Client: A methionine sits at the centre of my site on a DUF3231 family protein from Bacillales. What should a minibinder put around it?

Target: MNLFEVMKDAFGPFMDGDKKPLHVGEVMNLWFYLHGTEQTLRYDQHAYNLAQDPELKEKIADIIENVHRPMINELTQFFKDEGIPLPDVGAEKVVGEFKALPEGARMNDEEIANLIAYNLVVGITSATRGITESVRSDVGYLFAKYHMMKITFSLTLKTLMQEKGWLRVPPYYITGKE

Starting design: SNSDRERETKILGALALMATAALIALSKEPSISDKQVQRFMRRLVKAMDNRDIDKVRAILAEIESKL

Co-folded model of the target and the binder:
């Protein structure tokens, strides 16, 4: 009896051409990631309607169409295939005119960029947890790909923020001898 | 087969992590624009979605040549 036949005998129900069941941690990480990404997409859409700088609008359109929407579409299909219930989400935001908004209800371009950057930190950190807690290779792969996509976007967003003077750099550590 | 697909999935996961490091390094190159970095990322995502491991490796080699 070779090693493959021993494994087949010991793990037959899980190795009979089917994937292992998801563990509860994988379900939790996937569910919150899809929910969080859906929420962030709606924030990005709102931000797109408010942003005035053309380069920032281009970055926001890019994160919507080339980062968040592909993730949502892929995860939604994954949930359907695995039988995971989809999170409830609000309606997507339509492109609209915001000229009548009170000034205090608006975010300026700097505030928008910093909010997107913060949400990327949350998404990157969540993907890292998804990678390290995964047992199924398909779950680990999904989070590794999303991690790659969000890190890459965060770096190019940071460059734009530096060029525009929107990046909030903490004070440099200088010993207080003076 | 399921065994081959599982092996490919593990390789794609590893390549995504390697690609992360490559894209970080590329973003620091003065001659490389942020639009180019984003284009490399999108090319990697497309190749990964097609499960084209040889193409992923080729794109990573192209990135390396620019460092």
């Amino acid at each position: 009896m070779n090693l493959f036949e021993v494994m087949k005998d010991a793990f037959g129900p899980f190795m009979d051409g089917d994937k292992k069941p998801l563990h509860v941690g994988e379900v939790m990480n996937l569910w919150f990631y899809l929910h969080g990404t859906e929420q962030t997409l709606r924030y990005d859409q709102h931000a797109y309607n408010l942003a005035q700088d053309p380069e920032l609008k281009e970055k926001i359109a890019d994160i919507i169409e080339n980062v968040h929407r592909p993730m949502i579409n892929e995860l939604t299909q994954f949930f359907k295939d695995e039988g995971i219930p989809l999170p409830d989400v609000g309606a997507e935001k339509v492109v609209g005119e915001f000229k009548a908004l009170p000034e205090g209800a608006r975010m300026n371009d700097e505030e928008i960029a910093n909010l997107i950057a913060y949400n990327l930190v949350v998404g990157i950190t969540s993907a890292t947890r998804g990678i390290t807690e995964s047992v199924r290779s398909d779950v680990g792969y999904l989070f590794a790909k999303y991690h790659m996509m969000k890190i890459t976007f965060s770096l190019t967003l940071k460059t734009l923020m530096q060029e525009k003077g929107w990046l909030r750099v903490p004070p440099y550590y200088i010993t207080g001898k003076e | 087969s399921n065994s081959d697909r599982e092996r490919e999935t593990k390789i794609l996961g590893a390549l995504a992590l390697m690609a992360t490091a490559a894209l970080i390094a590329l973003s620091k190159e003065p001659s490389i624009s942020d639009k180019q970095v984003q284009r490399f990322m999108r090319r990697l995502v497309k190749a990964m979605d097609n499960r084209d491991i040889d193409k992923v490796r080729a794109i990573l080699a192209e990135i390396e040549s620019k460092l």

Consultant: That is target Met148, on a helix that both binder helices lie against. Every structure and binding effect here is computed, not measured.

Client: Is A19F/D34Q/Q38N beneficial, detrimental or neutral?

Consultant: Strongly detrimental, by prediction. Binder Phe19 still meets target Met148, but Gln34 moves its hydrogen bond from target Thr159 to Lys59, and the shorter Asn38 loses target Phe153. No single mutation can be blamed.

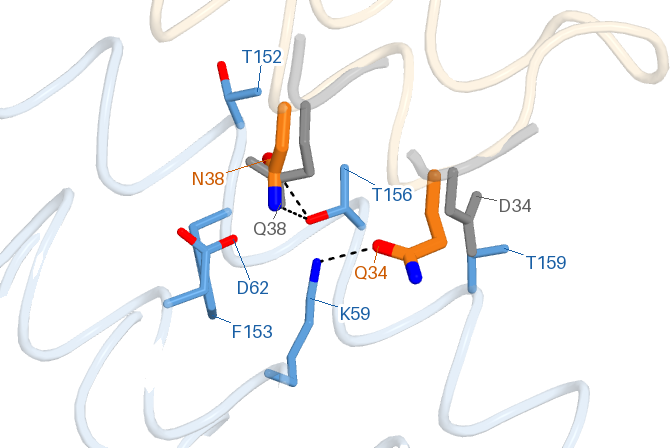
Q38N and D34Q near target Lys59, Phe153, Thr156 and Thr159, with old side chains gray, new ones orange and target residues blue. Dashes in these pictures mark polar contacts in a single prediction; only those that persist from model to model count as bonds in the text.

Client: Does E6L/R42H/M48Y lose affinity?

Consultant: Yes, predicted affinity falls sharply. The original residues hydrogen-bond to target Ser137, pair with Asp62 and nestle against Tyr141, Lys145 and Met148. The variant cannot be placed reliably, so its contacts are unknown.

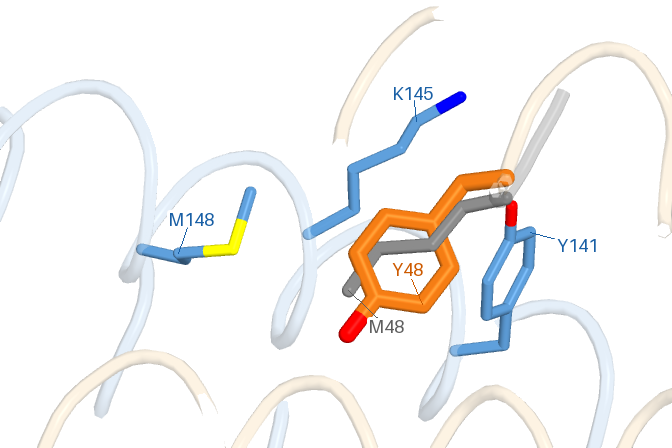
M48Y beside target Tyr141, Lys145 and Met148.

Client: I need at least the best design so far. Does K10R/A16L/V45L clear that bar?

Consultant: No, it is predicted to fall far short. Both leucines reach target Lys145 and Met148, but binder Leu17 loses target Ala144, and binder Gln38 swaps its hydrogen bond from target Thr156 to Asp62. Added bulk may shift the helices.

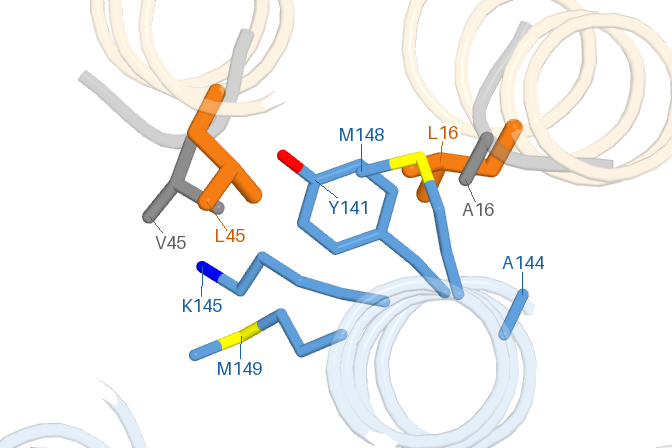
A16L and V45L with target Ala144, Lys145, Met148 and Met149.

Client: How would you label L12F?

Consultant: Highly detrimental in the prediction. Binder Leu12 rests against target Tyr141, whereas phenylalanine leaves the binding arrangement uncertain. The ring may not fit.

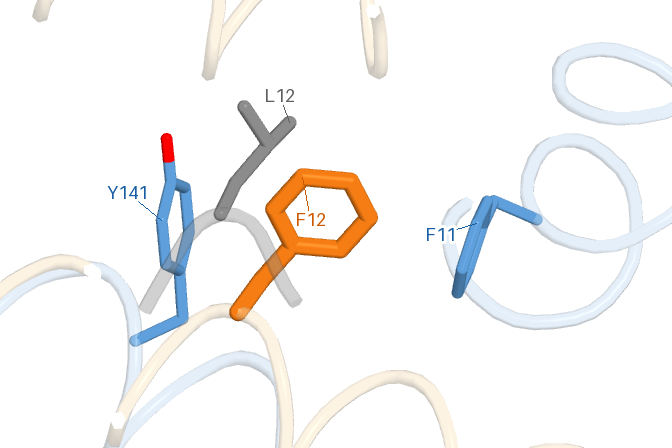
L12F near target Phe11 and Tyr141.

Client: Does D34S cost affinity?

Consultant: No, it brings a large predicted gain and is carried forward. Serine gives up aspartate's hydrogen bond to target Thr159 but stays against Thr156, while binder Ser27 and Thr9 pick up target Leu155 and Tyr141, respectively. A smaller, uncharged residue may let the binder settle better.

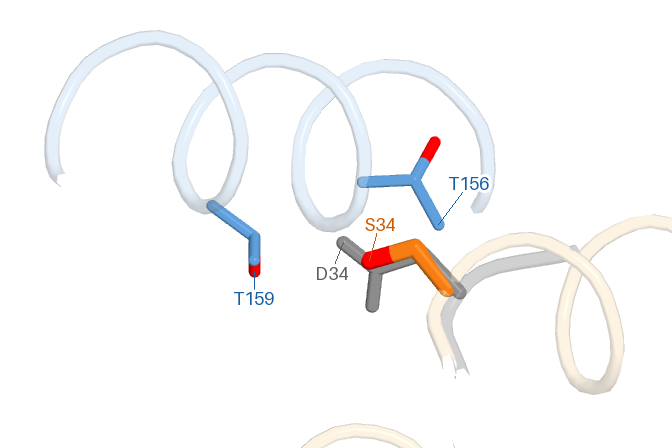
D34S beside target Thr156 and Thr159.

Client: Does A19G measure up to that new design?

Consultant: Yes, it is a predicted match, though not adopted. Glycine nearly lets go of target Met148, but binder Thr20 and Leu44 now touch it, perhaps compensating.

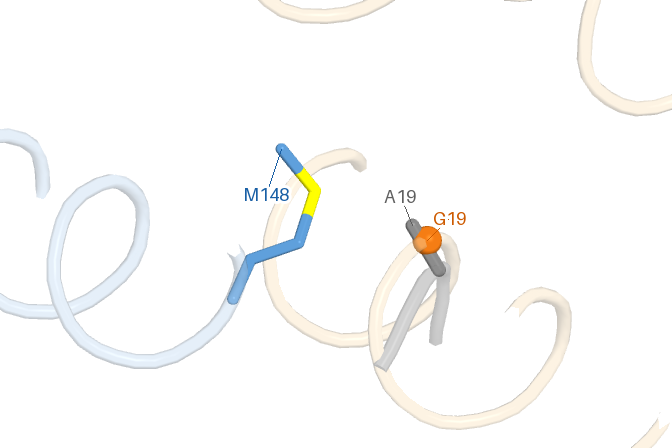
A19G beside target Met148.

Client: Which label fits I24V/M41R/V45L?

Consultant: Very detrimental, as modelled. Binder Val24 loses target Ile151, Arg41 trades target Met149 for a salt bridge to Asp62, and Leu45 adds target Lys145. Binder Gln38 also loses its hydrogen bond to target Thr156. The new charge pair apparently cannot offset the other changes.

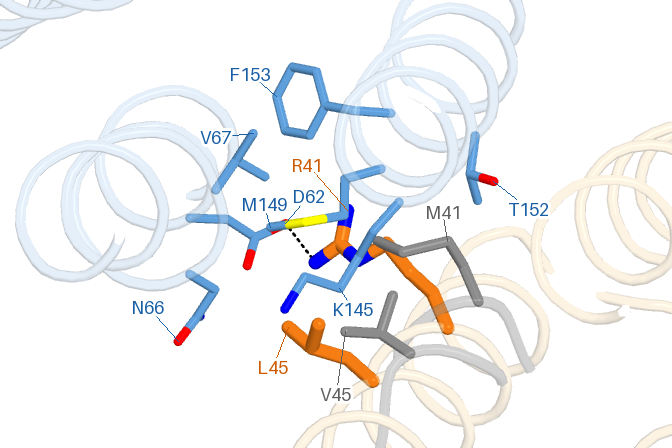
M41R and V45L with target Asp62, Lys145, Met149 and Thr152.

Client: Is affinity lost with M18Q/A19G/M41N?

Consultant: No, predicted affinity rises, and all three mutations join D34S. Binder position 18 has no stable target contact either way, Gly19 only grazes target Met148, and Asn41 keeps target Thr152 but leaves Met149. Binder Leu23, Gln38 and Leu44 gain target Thr152, Asp62 and Met148, respectively. Smaller residues may let neighbours approach, but the credit belongs to the set.

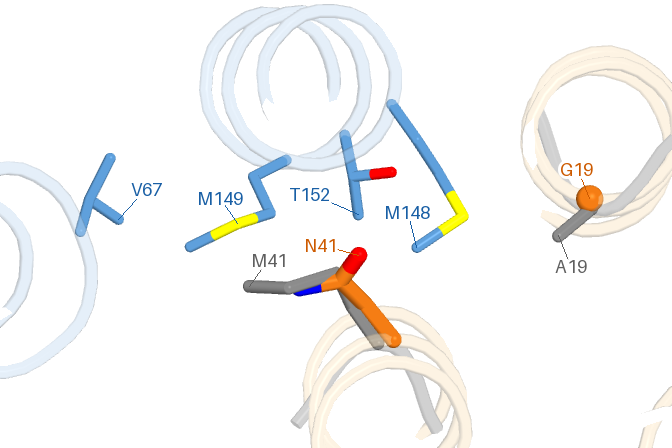
M41N and A19G with target Met148, Met149 and Thr152.

Client: Is G19Y/T20R/L44V at least as good as that?

Consultant: No, it is predicted to be far worse. Binder Tyr19 and Val44 touch target Met148, but Arg20 leaves it for target His147, and binder Leu23 loses it too. Binder Met48 loses its backbone hydrogen bond to target Tyr141. Crowding is a plausible cause.

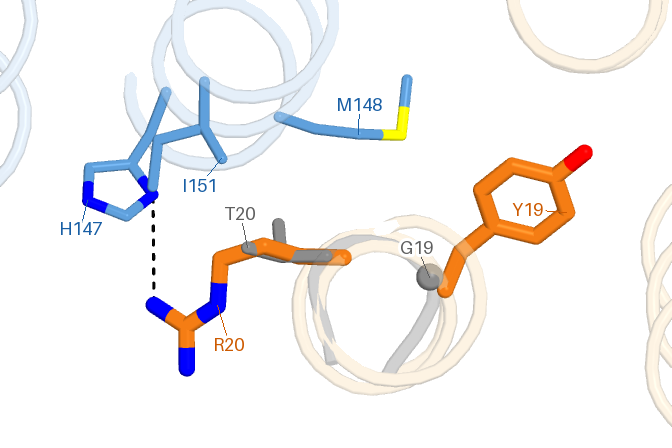
T20R and G19Y with target His147, Met148 and Ile151.

Client: Beneficial, detrimental or neutral for L23Y?

Consultant: Detrimental, by a wide computed margin. Tyrosine touches target Met148 and Thr152 as leucine does, while binder Met48 stops packing against target Tyr141. The contacts explain little, though the larger ring may tilt the binder.

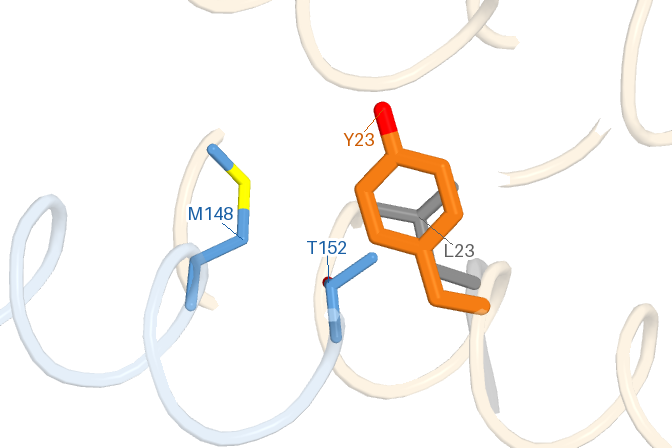
L23Y beside target Met148 and Thr152.

Client: Does Q38M weaken binding?

Consultant: No, predicted affinity is preserved. Methionine exchanges hydrogen bonds to target Asp62 and Thr156 for added packing against Thr152 and Phe153, and binder Lys35 regains a salt bridge to target Glu58. The trade looks even, and glutamine stays.

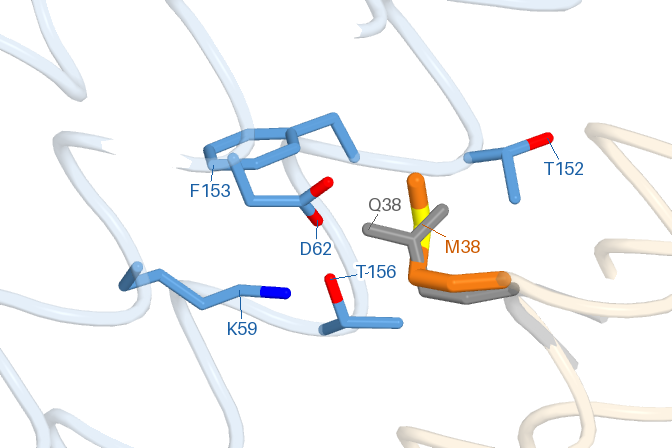
Q38M among target Asp62, Thr152, Phe153 and Thr156.

Client: Does T9Y hold level with the best design so far?

Consultant: Yes, it matches in the prediction, without replacing it. Tyrosine meets the same target residues as threonine, Ser137, Asp138 and Tyr141, suggesting spare room here.

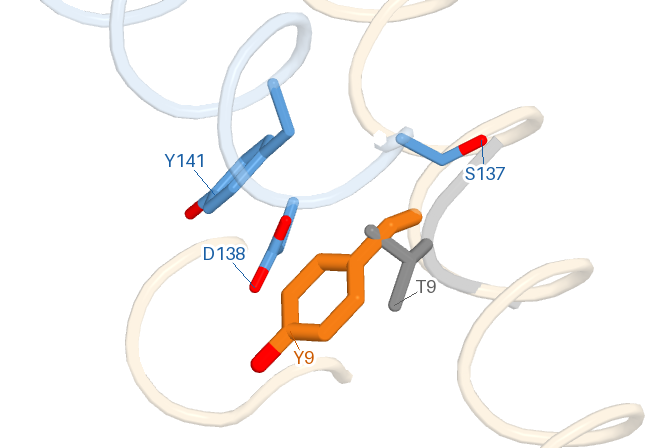
T9Y near target Ser137, Asp138 and Tyr141.

Client: What is your label for E6H/S34T/N41Q?

Consultant: Neutral, as computed, so it is not kept. Binder His6 retains the hydrogen bond to target Ser137, Thr34 adds target Thr159, and Gln41 adds target Met149. Binder Leu23 and Val37 lose target Thr152 and Thr156, respectively, possibly cancelling those gains.

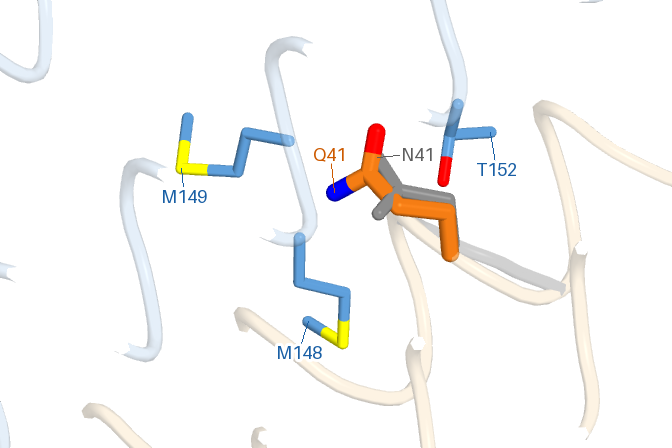
N41Q with target Met148, Met149 and Thr152.

Client: Does E6D give up affinity?

Consultant: No, modelled affinity holds. Aspartate keeps the hydrogen bond to target Ser137 and approaches the like-charged target Asp16 without evident net cost. Binder Glu6 stays.

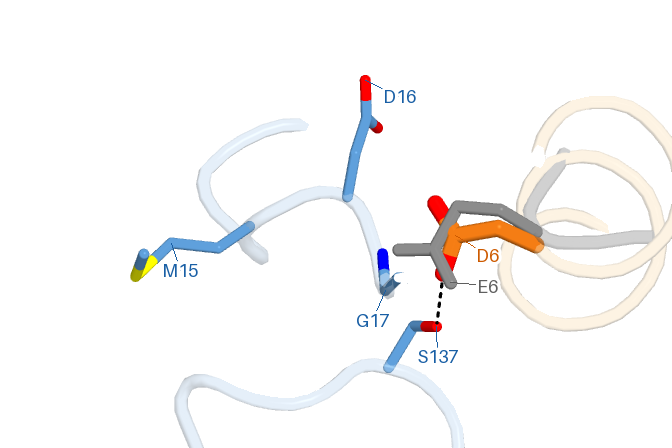
E6D near target Asp16 and Ser137, with the old binder laid onto the new pose.

Client: Does N2R meet my bar?

Consultant: Yes, it is predicted to tie, so asparagine remains. Binder Asn2 only brushes the target loop from Asp16 to Asp18. Arginine lies against Asp16, but forms no salt bridge.

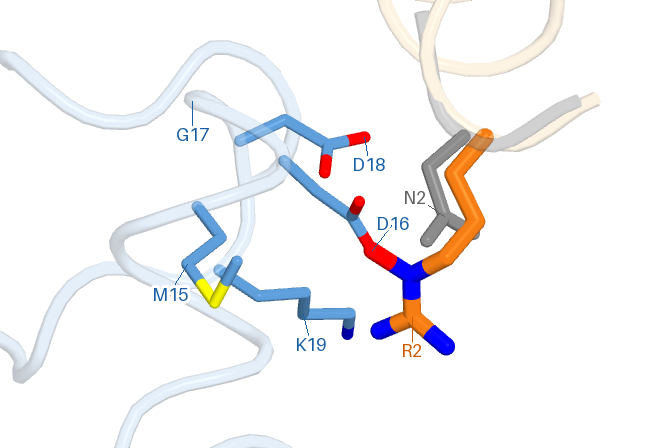
N2R beside target Asp16, Gly17 and Asp18.

Client: Which label does Q38S get?

Consultant: Neutral by prediction, and it is not adopted. Serine loses the hydrogen bonds to target Asp62 and Thr156 and only skims Lys59 and Thr156, so those bonds seem dispensable.

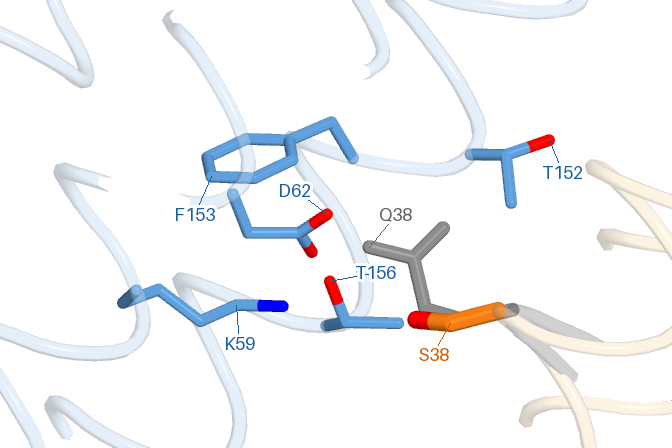
Q38S among target Lys59, Asp62 and Thr156.

Client: Which design is best overall?

Consultant: The one carrying M18Q/A19G/D34S/M41N. It is predicted to bind far better than the start, with a confidently modelled interface.

Final design: SNSDRERETKILGALALQGTAALIALSKEPSISSKQVQRFNRRLVKAMDNRDIDKVRAILAEIESKL

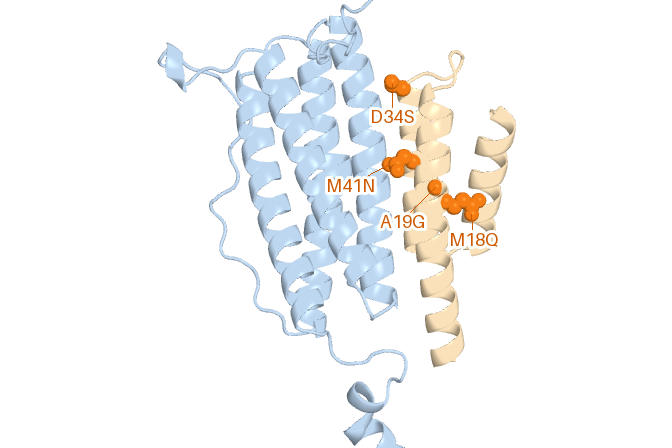
The final complex, with the target pale blue, the binder pale orange and the side chains changed by M18Q/A19G/D34S/M41N as orange spheres.

Client: What does this target want from a binder?

Consultant: The predictions favor moderately sized, mostly nonpolar side chains along the target helix. Binder Leu12 covers target Tyr141, binder Ala16 and Leu17 cover target Ala144, and binder Thr20, Leu23, Leu44 and Met48 surround target Met148. Binder Ile24 meets target Ile151 and Leu155, and binder Val45 meets target Met149. Among polar contacts, binder Glu6 bonds to target Ser137, and binder Asp49 pairs with target Lys145.

On the binder, serine at 34 is the clearest predicted gain, while glycine at 19 and asparagine at 41 are favored as a set with glutamine at 18. Positions 2, 6, 9 and 38 tolerate the single mutations tried. Avoid aromatic rings in place of Leu12 or Leu23, and be wary of extra bulk at 16, 19, 20 and 45 or arginine at 41, although that caution rests only on combined mutations.